# Side-chain substitutions in a minibinder against a PKD domain-containing protein

The target was a PKD domain-containing protein from Ignavibacteriota, and the sequence used here may represent just one domain of it.

Target sequence: MAVLKYSLSAFTTLLCTSTFFVACGEDDVADPVAEKPAAAFSLNNSTARLEGDSIFTTNSSTKAKSYQWSVRPGSVTSAEKEPIFEMLDEGTYTIQLIAIGDGGADTTEQTVTIGVNREFRAFGYGAKTWYVHSLKVNGNETADDPCYWDNTLNVDQQNQTFSYKEGTTFCPNPVLPEQEGTFTYDTDLTTLNLAITDPFTSNVVYTIDHLTRDSVRLSASLSSSNVEFIVSTTLRTK

The binding site consisted mostly of strands and loops. The strands supplied hydrophobic residues such as Leu135, Val137, Leu222 and Phe229. Around them lay loops bearing Thr142 and Asp144, Asn173 through Pro177, and Phe200, along with the helical residue Tyr148.

The 72-residue binder met this site with its first strand, two helices and the loop between those helices.

Starting binder: MSDDDIYVYDEYFPDGSTVTVSITKDNDVTVKATRPLNAEQKKQFKKRLAWIAFLGFAKKARIKILEYYQKF

Co-folded model of the target and the binder:
Amino acid sequence: MAVLKYSLSAFTTLLCTSTFFVACGEDDVADPVAEKPAAAFSLNNSTARLEGDSIFTTNSSTKAKSYQWSVRPGSVTSAEKEPIFEMLDEGTYTIQLIAIGDGGADTTEQTVTIGVNREFRAFGYGAKTWYVHSLKVNGNETADDPCYWDNTLNVDQQNQTFSYKEGTTFCPNPVLPEQEGTFTYDTDLTTLNLAITDPFTSNVVYTIDHLTRDSVRLSASLSSSNVEFIVSTTLRTK
Amino acid sequence: MSDDDIYVYDEYFPDGSTVTVSITKDNDVTVKATRPLNAEQKKQFKKRLAWIAFLGFAKKARIKILEYYQKF
């Protein structure tokens, strides 16, 4: 519980500044009331805000001694004067500021829209680790043992390099060699080309069927005689 | 493992049997078992074949691995 206490040595509100001073007897002297805060803020300029962007606040509130920020939907809050909000997911958000001072509180809000950023989904801030979650051949799950789930595909966006690594929990025998190489992708992130350079030279093209910040599905179609095989893998962040 | 192999995978079963997948630099695939696999061993090995077909190899080898997958 906070108790606001005013100490005003030079500031007195008198009703009796003229001929009715008698009506302002000693019992009628009022303490000055602190002015109510005015909440105000601005955001960094942007023509388009996307997933992974930071929003920089500038706080221009007056008569305030503390602040409470919130972003909704979600649970992000801050007590900083000028927080930086990291916007991870697309959507429409309300940023609220409560300015708090000796004269009470004031509230103001702004709405922002965050658009999809498939590069941020795929690569995060430039590097990302994807854990294997499933592997299907013509819809039949084959990665149903926890020993497969700590295998990783590690990507570096700036260098366009990748590595595939076995985890610390091995199945009875490792199935794939650890690999590395380069990758390319189309502008819309609908295809991924992996060019393995070590331990051997190979090239695989995948369709990106599904991409969120925490999940990606890759697939390839291969034909043999009268049979088509669809190989599909789902990778997740932990 | 021969000098021409770029990849060798050995599956060891509790009964002492093994199955080996070999892929050469020319993308030729062989699968050899020390004895016929039982139903449980086939089911387990089929999962391994799916993994080998997932990444890394040229189209010729990947198709051949999937042909083996279908056989089990």

All structures and outcomes here were computed, with binding predicted from a model's rating of the interface and never measured. Each variant was built from and compared with the reference, meaning the best design up to that point. Residues numbered above 72 belong to the target.

## Arginine in place of Glu67

With arginine in place of Glu67, in the binder's second helix, the variant ranked worse. The glutamate had rested against the target's Ser224 and hydrogen-bonded to it, whereas arginine found no lasting partner. A backbone hydrogen bond from binder Phe57 to Ser202 also disappeared. The longer, positive side chain probably could not reproduce the fit to the serine.

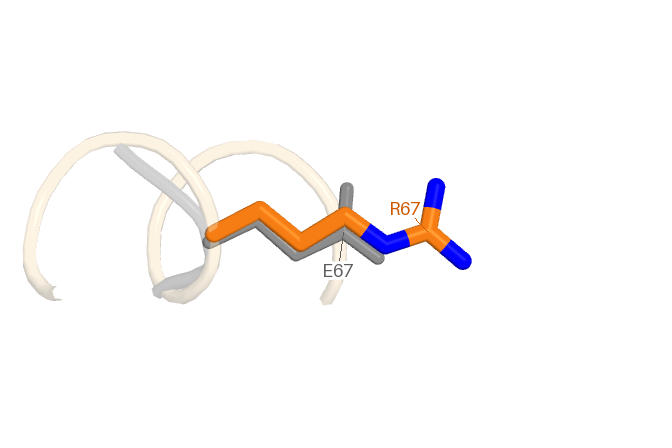
Arginine in place of Glu67, with the old binder overlaid on the new pose, the old side chain gray and the new one orange; no target residue, otherwise blue, is near enough to appear. Throughout, dashed lines are the polar contacts of just the one model drawn; only those that persist from model to model count as bonds in the text.

## Arginine in place of Phe54, leucine in place of Phe57

Arginine in place of Phe54 and leucine in place of Phe57 sent predicted affinity sharply down. In the reference, Phe54 of the first helix lay against the target's Leu135 and Thr233, while Phe57 in the loop touched Phe200. The variant could not be placed reliably, so its contacts were unknown. Burying a charge beside Leu135 would plausibly be costly, although the two substitutions were not separated.

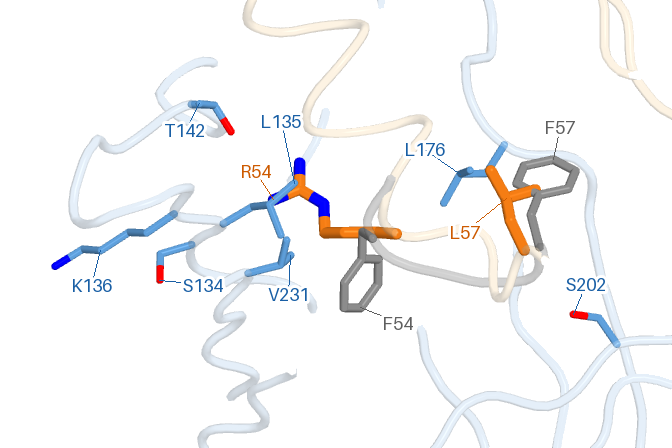
Arginine in place of Phe54 and leucine in place of Phe57, overlaid on the earlier pose near target residues including Leu135, Leu176 and Ser202.

## Glutamate in place of Asp10, leucine in place of Phe57

A variant with glutamate in place of Asp10 and leucine in place of Phe57 was inferior by the score. Position 10, on the first strand, only grazed the target's Asn173 with either side chain. Leucine still reached Phe200 but lost the backbone hydrogen bond to Ser202, which may explain the decline. Because this leucine-bearing variant kept a defined pose, Arg54 looked the likelier cause of the previous, larger drop.

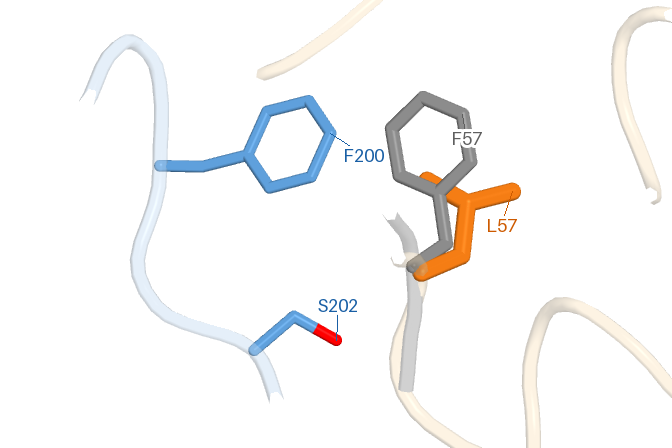
Leucine in place of Phe57, beside the target's Phe200 and Ser202.

## Arginine in place of Lys47

Arginine in place of Lys47, in the first helix, left predicted affinity essentially unchanged. Both residues leaned on the target's Thr142 and formed a salt bridge with Asp144. Arginine also packed against that aspartate, to no evident benefit, so either positive side chain seemed adequate. The starting design remained the reference.

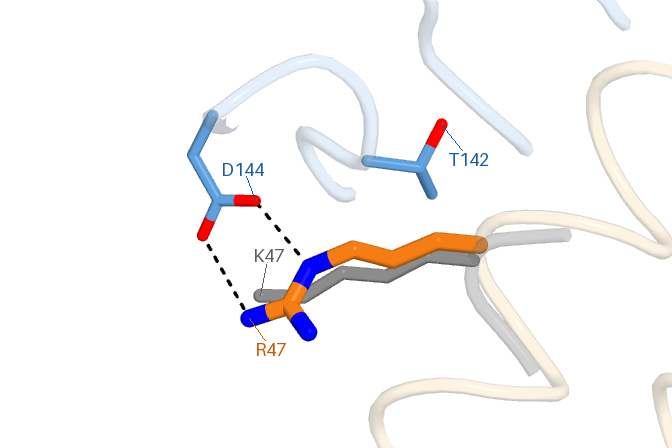
Arginine in place of Lys47, with the target's Thr142 and Asp144.

## Lysine in place of Arg62

The ranking held roughly level with lysine in place of Arg62. This second-helix position lay against the target's Leu222 before and after, presumably through the hydrocarbon stretch both side chains share. Binder Phe54 lost its backbone hydrogen bond to Tyr206, and Ile63 its contact with Leu222, without an apparent penalty. The lysine was not kept.

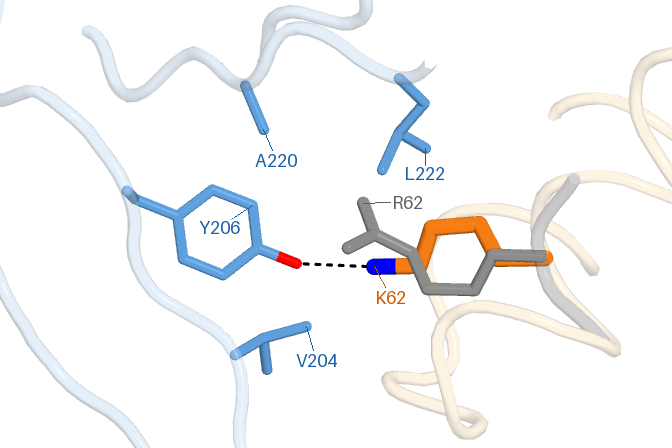
Lysine in place of Arg62, near the target's Val204, Tyr206, Ala220 and Leu222.

## Lysine in place of Tyr9, isoleucine in place of Ala58

Combining lysine in place of Tyr9 with isoleucine in place of Ala58 gave a far worse ranking. Tyr9, on the first strand, had covered the target's Asn173, Pro174 and Val175, and the loop backbone at Ala58 had bonded to Ser202. No dependable pose emerged. Losing the flat aromatic surface could have been responsible, as could crowding the loop with a branched side chain.

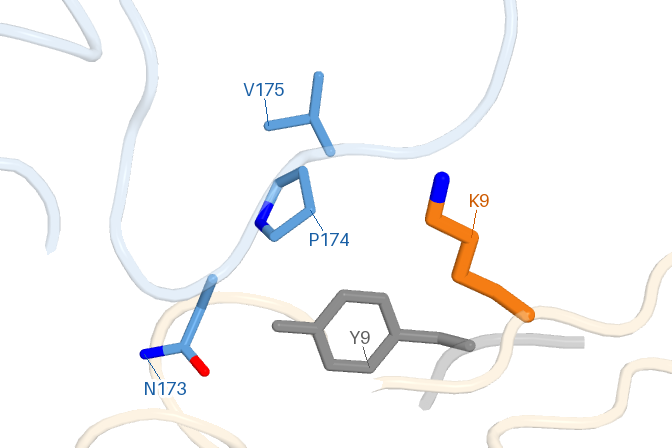
Lysine in place of Tyr9, beside the target's Asn173, Pro174 and Val175.

## Glutamine in place of Trp51

Predicted affinity rose with glutamine in place of Trp51, and this variant became the reference. The tryptophan, in the first helix, had touched a broad patch of the target that included Leu135, Ala143, Tyr148, Val175 and Leu176. Glutamine stayed against Tyr148 and Val175 and added hydrogen bonds to Tyr148 and the Thr142 backbone. Nearby, binder Phe54 gained contact with Ser232 but lost its bond to Tyr206.

Although the patch looked hydrophobic, it also offered polar partners. A smaller, flexible amide apparently suited that mixture better than a bulky ring.

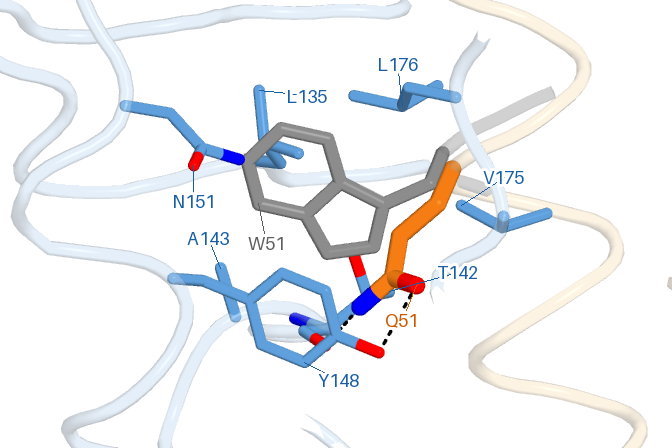
Glutamine in place of Trp51, among target residues including Thr142, Tyr148 and Val175.

## Phenylalanine in place of Leu55, methionine in place of Ala58

Phenylalanine in place of Leu55 and methionine in place of Ala58, both in the binder's loop, ranked worse. Leucine had contacted the target's Leu176 and Pro177 and made a backbone hydrogen bond to Gln179. Phenylalanine traded all of these for Tyr164. Methionine retained the backbone bond to Ser202 and added packing there, and binder Phe54 recovered its bond to Tyr206. The contacts lost at position 55 offered the simpler explanation, though methionine could not be ruled out.

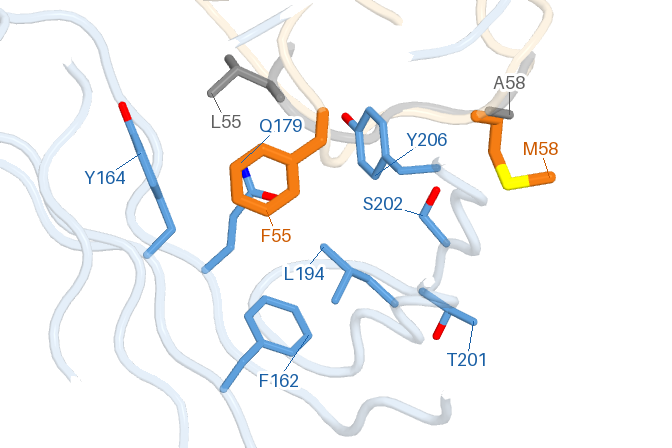
Phenylalanine in place of Leu55 and methionine in place of Ala58, near target residues including Tyr164, Gln179 and Ser202.

## Leucine in place of Tyr7, proline in place of Phe57

The variant carrying leucine in place of Tyr7 and proline in place of Phe57 was superior by the score and took over as the reference. On the first strand, leucine gave up tyrosine's hydrogen bond to the target's Val175 backbone and only brushed Pro177. Proline preserved both the Phe200 contact and the backbone bond to Ser202. Meanwhile, binder Phe54 shifted from Val231 and Ser232 toward Tyr164 and Tyr206, regaining its bond to the latter.

Proline restricts backbone motion and may have steadied the loop in a useful shape, but neither substitution was tested alone.

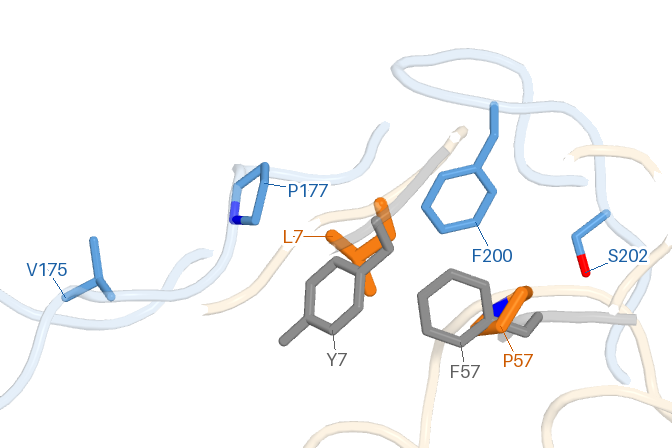
Leucine in place of Tyr7 and proline in place of Phe57, with the target's Val175, Pro177, Phe200 and Ser202.

## Glutamine in place of Ala58, aspartate in place of Gln70

Predicted affinity fell steeply with glutamine in place of Ala58 and aspartate in place of Gln70. The new glutamine kept the backbone bond to the target's Ser202, packed against it and hydrogen-bonded to the Thr201 backbone. Position 70, late in the second helix, still touched Phe229. These contacts did not explain the fall, though a negative charge against an aromatic ring may have been unfavorable.

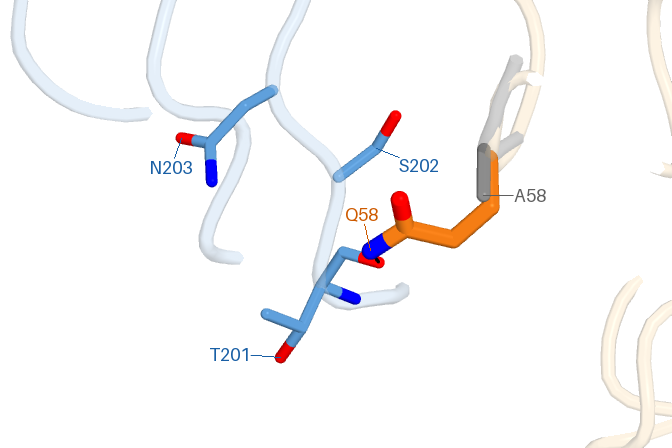
Glutamine in place of Ala58, next to the target's Thr201, Ser202 and Asn203.

## Threonine in place of Asp10, glutamine in place of Ala58

Threonine in place of Asp10, together with glutamine in place of Ala58, ranked better, and both were carried into the new reference. Aspartate had lacked a consistent contact, while threonine lightly touched the target's Asn173 and Pro174. Glutamine again added packing on Ser202 to the backbone bond. Elsewhere in the binder, Leu7 reached Leu176 and Tyr9 bonded to the Pro174 backbone, although Ile63 left Ser224.

Threonine favors strands and may have helped seat this one. The credit could not be divided, but glutamine's presence here pointed to Asp70 as the earlier liability.

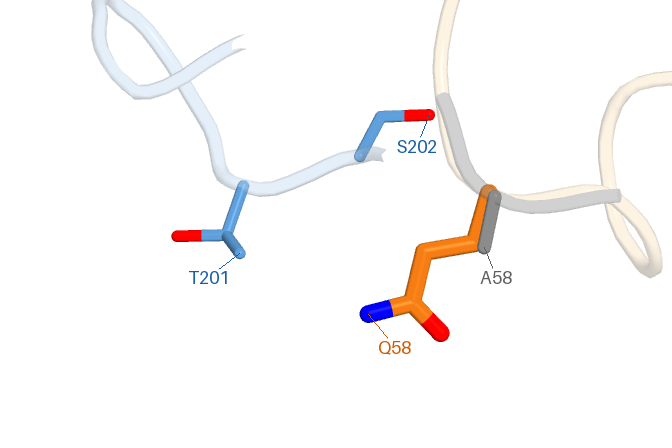
Glutamine in place of Ala58, alongside the target's Thr201 and Ser202.

## Leucine in place of Glu11, alanine in place of Ser17

With leucine in place of Glu11 and alanine in place of Ser17, the design was markedly inferior by the score. Leucine, on the first strand, still touched the target's Asn173 but could not replace glutamate's hydrogen bond to it. Position 17, on the second strand, made no persistent contact in either form. Binder Leu7 moved from Leu176 and Pro177 to Phe200, and Tyr9 lost its bond to Pro174, suggesting that the first strand had slipped.

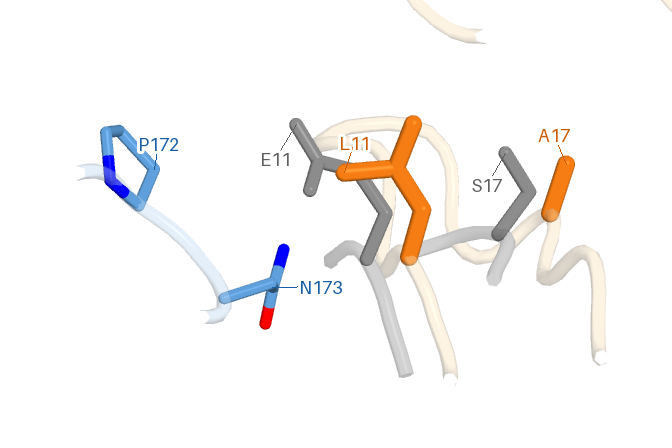
Leucine in place of Glu11 and alanine in place of Ser17, with the target's Pro172 and Asn173.

## Leucine in place of Glu11, valine in place of Tyr12

Pairing leucine in place of Glu11 with valine in place of Tyr12 also ranked much worse. Position 11 again lost its hydrogen bond to the target's Asn173. Valine kept the neighboring backbone bond to Asn173 but lacked tyrosine's contact with Pro174, and binder Leu7 and Tyr9 lost the same contacts as before. Two large declines sharing Leu11 implicated the loss of glutamate, without isolating it.

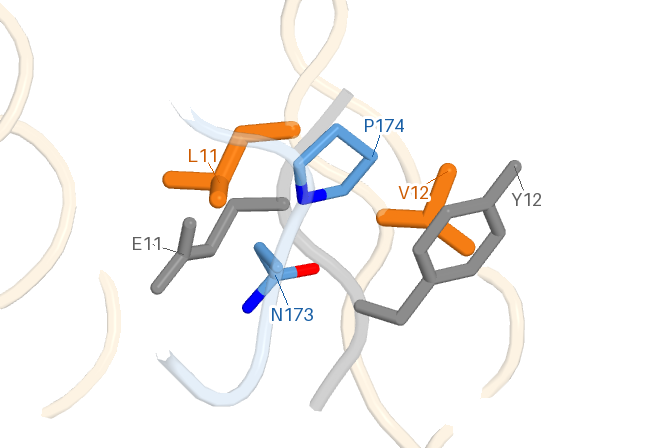
Leucine in place of Glu11 and valine in place of Tyr12, beside the target's Asn173 and Pro174.

## Threonine in place of Arg48, isoleucine in place of Leu55

Threonine in place of Arg48 and isoleucine in place of Leu55 lowered predicted affinity substantially. From the first helix, arginine had formed a salt bridge with the target's Glu166 and a hydrogen bond to the Pro174 backbone. The short threonine merely skimmed Asn173. Leu55 had by now settled against Tyr164, Leu194 and Ile196, and isoleucine exchanged the last two for Leu176 and Gln179. Either the missing charge pair or the altered hydrophobic fit could have mattered.

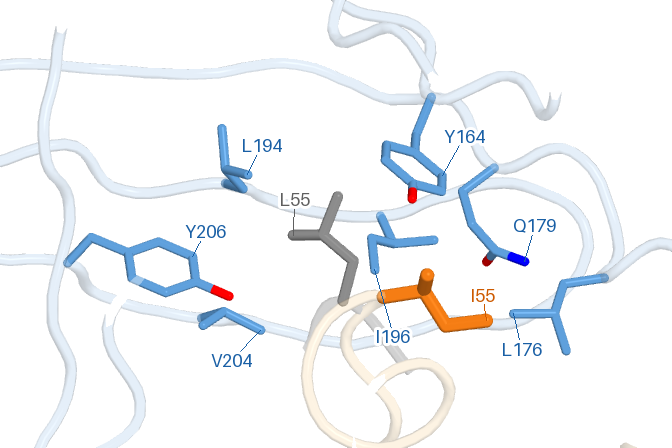
Isoleucine in place of Leu55, among target residues including Tyr164, Leu176, Leu194 and Ile196.

## Asparagine in place of Arg48, phenylalanine in place of Leu66

Asparagine in place of Arg48 with phenylalanine in place of Leu66 proved far inferior by the score. The complex was too uncertain to assign contacts. Asparagine lacks the reach and charge that arginine had offered the target's Glu166. Phenylalanine may also have been too large for the spot where Leu66, in the second helix, had met Val137 and Phe229.

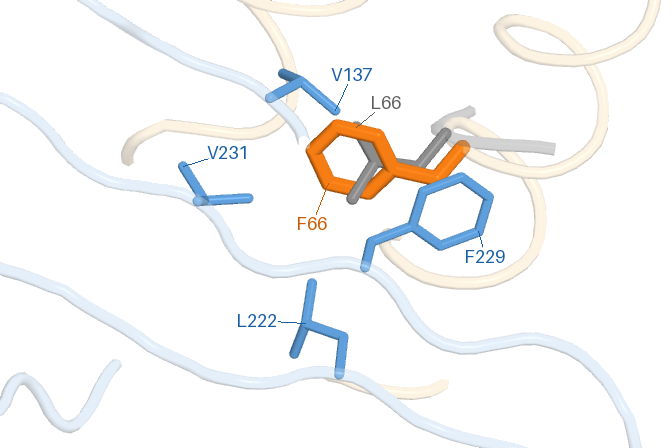
Phenylalanine in place of Leu66, near the target's Val137, Leu222, Phe229 and Val231.

## The final design and what the predictions favored

The best design overall carried Leu7, Thr10, Gln51, Pro57 and Gln58. It ranked far better than the start, and its interface was predicted with confidence.

Final binder: MSDDDILVYTEYFPDGSTVTVSITKDNDVTVKATRPLNAEQKKQFKKRLAQIAFLGPQKKARIKILEYYQKF

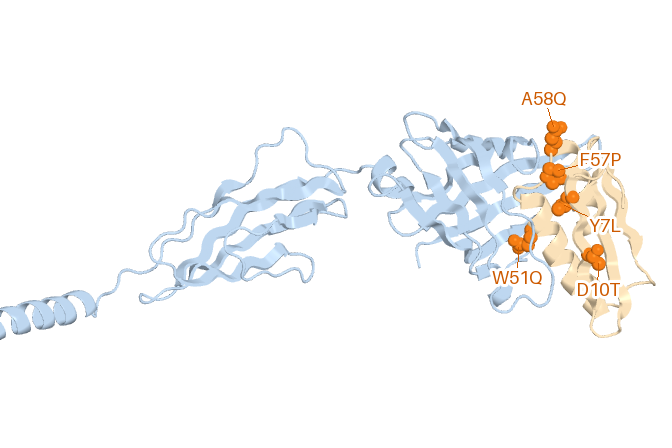
The whole final complex, with the target pale blue, the binder pale orange and side chains that differ from the start as orange spheres.

The predictions favored a hydrophobic center, with binder Phe54 against the target's Leu135, Tyr164 and Tyr206, Leu55 against Leu194 and Ile196, and Leu66 against Val137 and Phe229. Beside it, glutamine was preferred to tryptophan at position 51, the only gain traced to a single substitution. The binder's loop held Ser202 through its backbone and accommodated proline at 57 and glutamine at 58.

Around that center, the best-ranked design had long, positive side chains at 47 and 48 for the target's Asp144 and Glu166. Its first strand offered aromatic rings at 9 and 12 to Pro174, and a hydrogen-bonding glutamate at 11 to Asn173. Lysine and arginine served about equally at 47 and 62.

The predictions disfavored arginine at 67. On the weaker evidence of paired substitutions, they also argued against charge at 9, 54 or 70, leucine at 11, short side chains at 12 or 48, and reshaping the leucines at 55 and 66.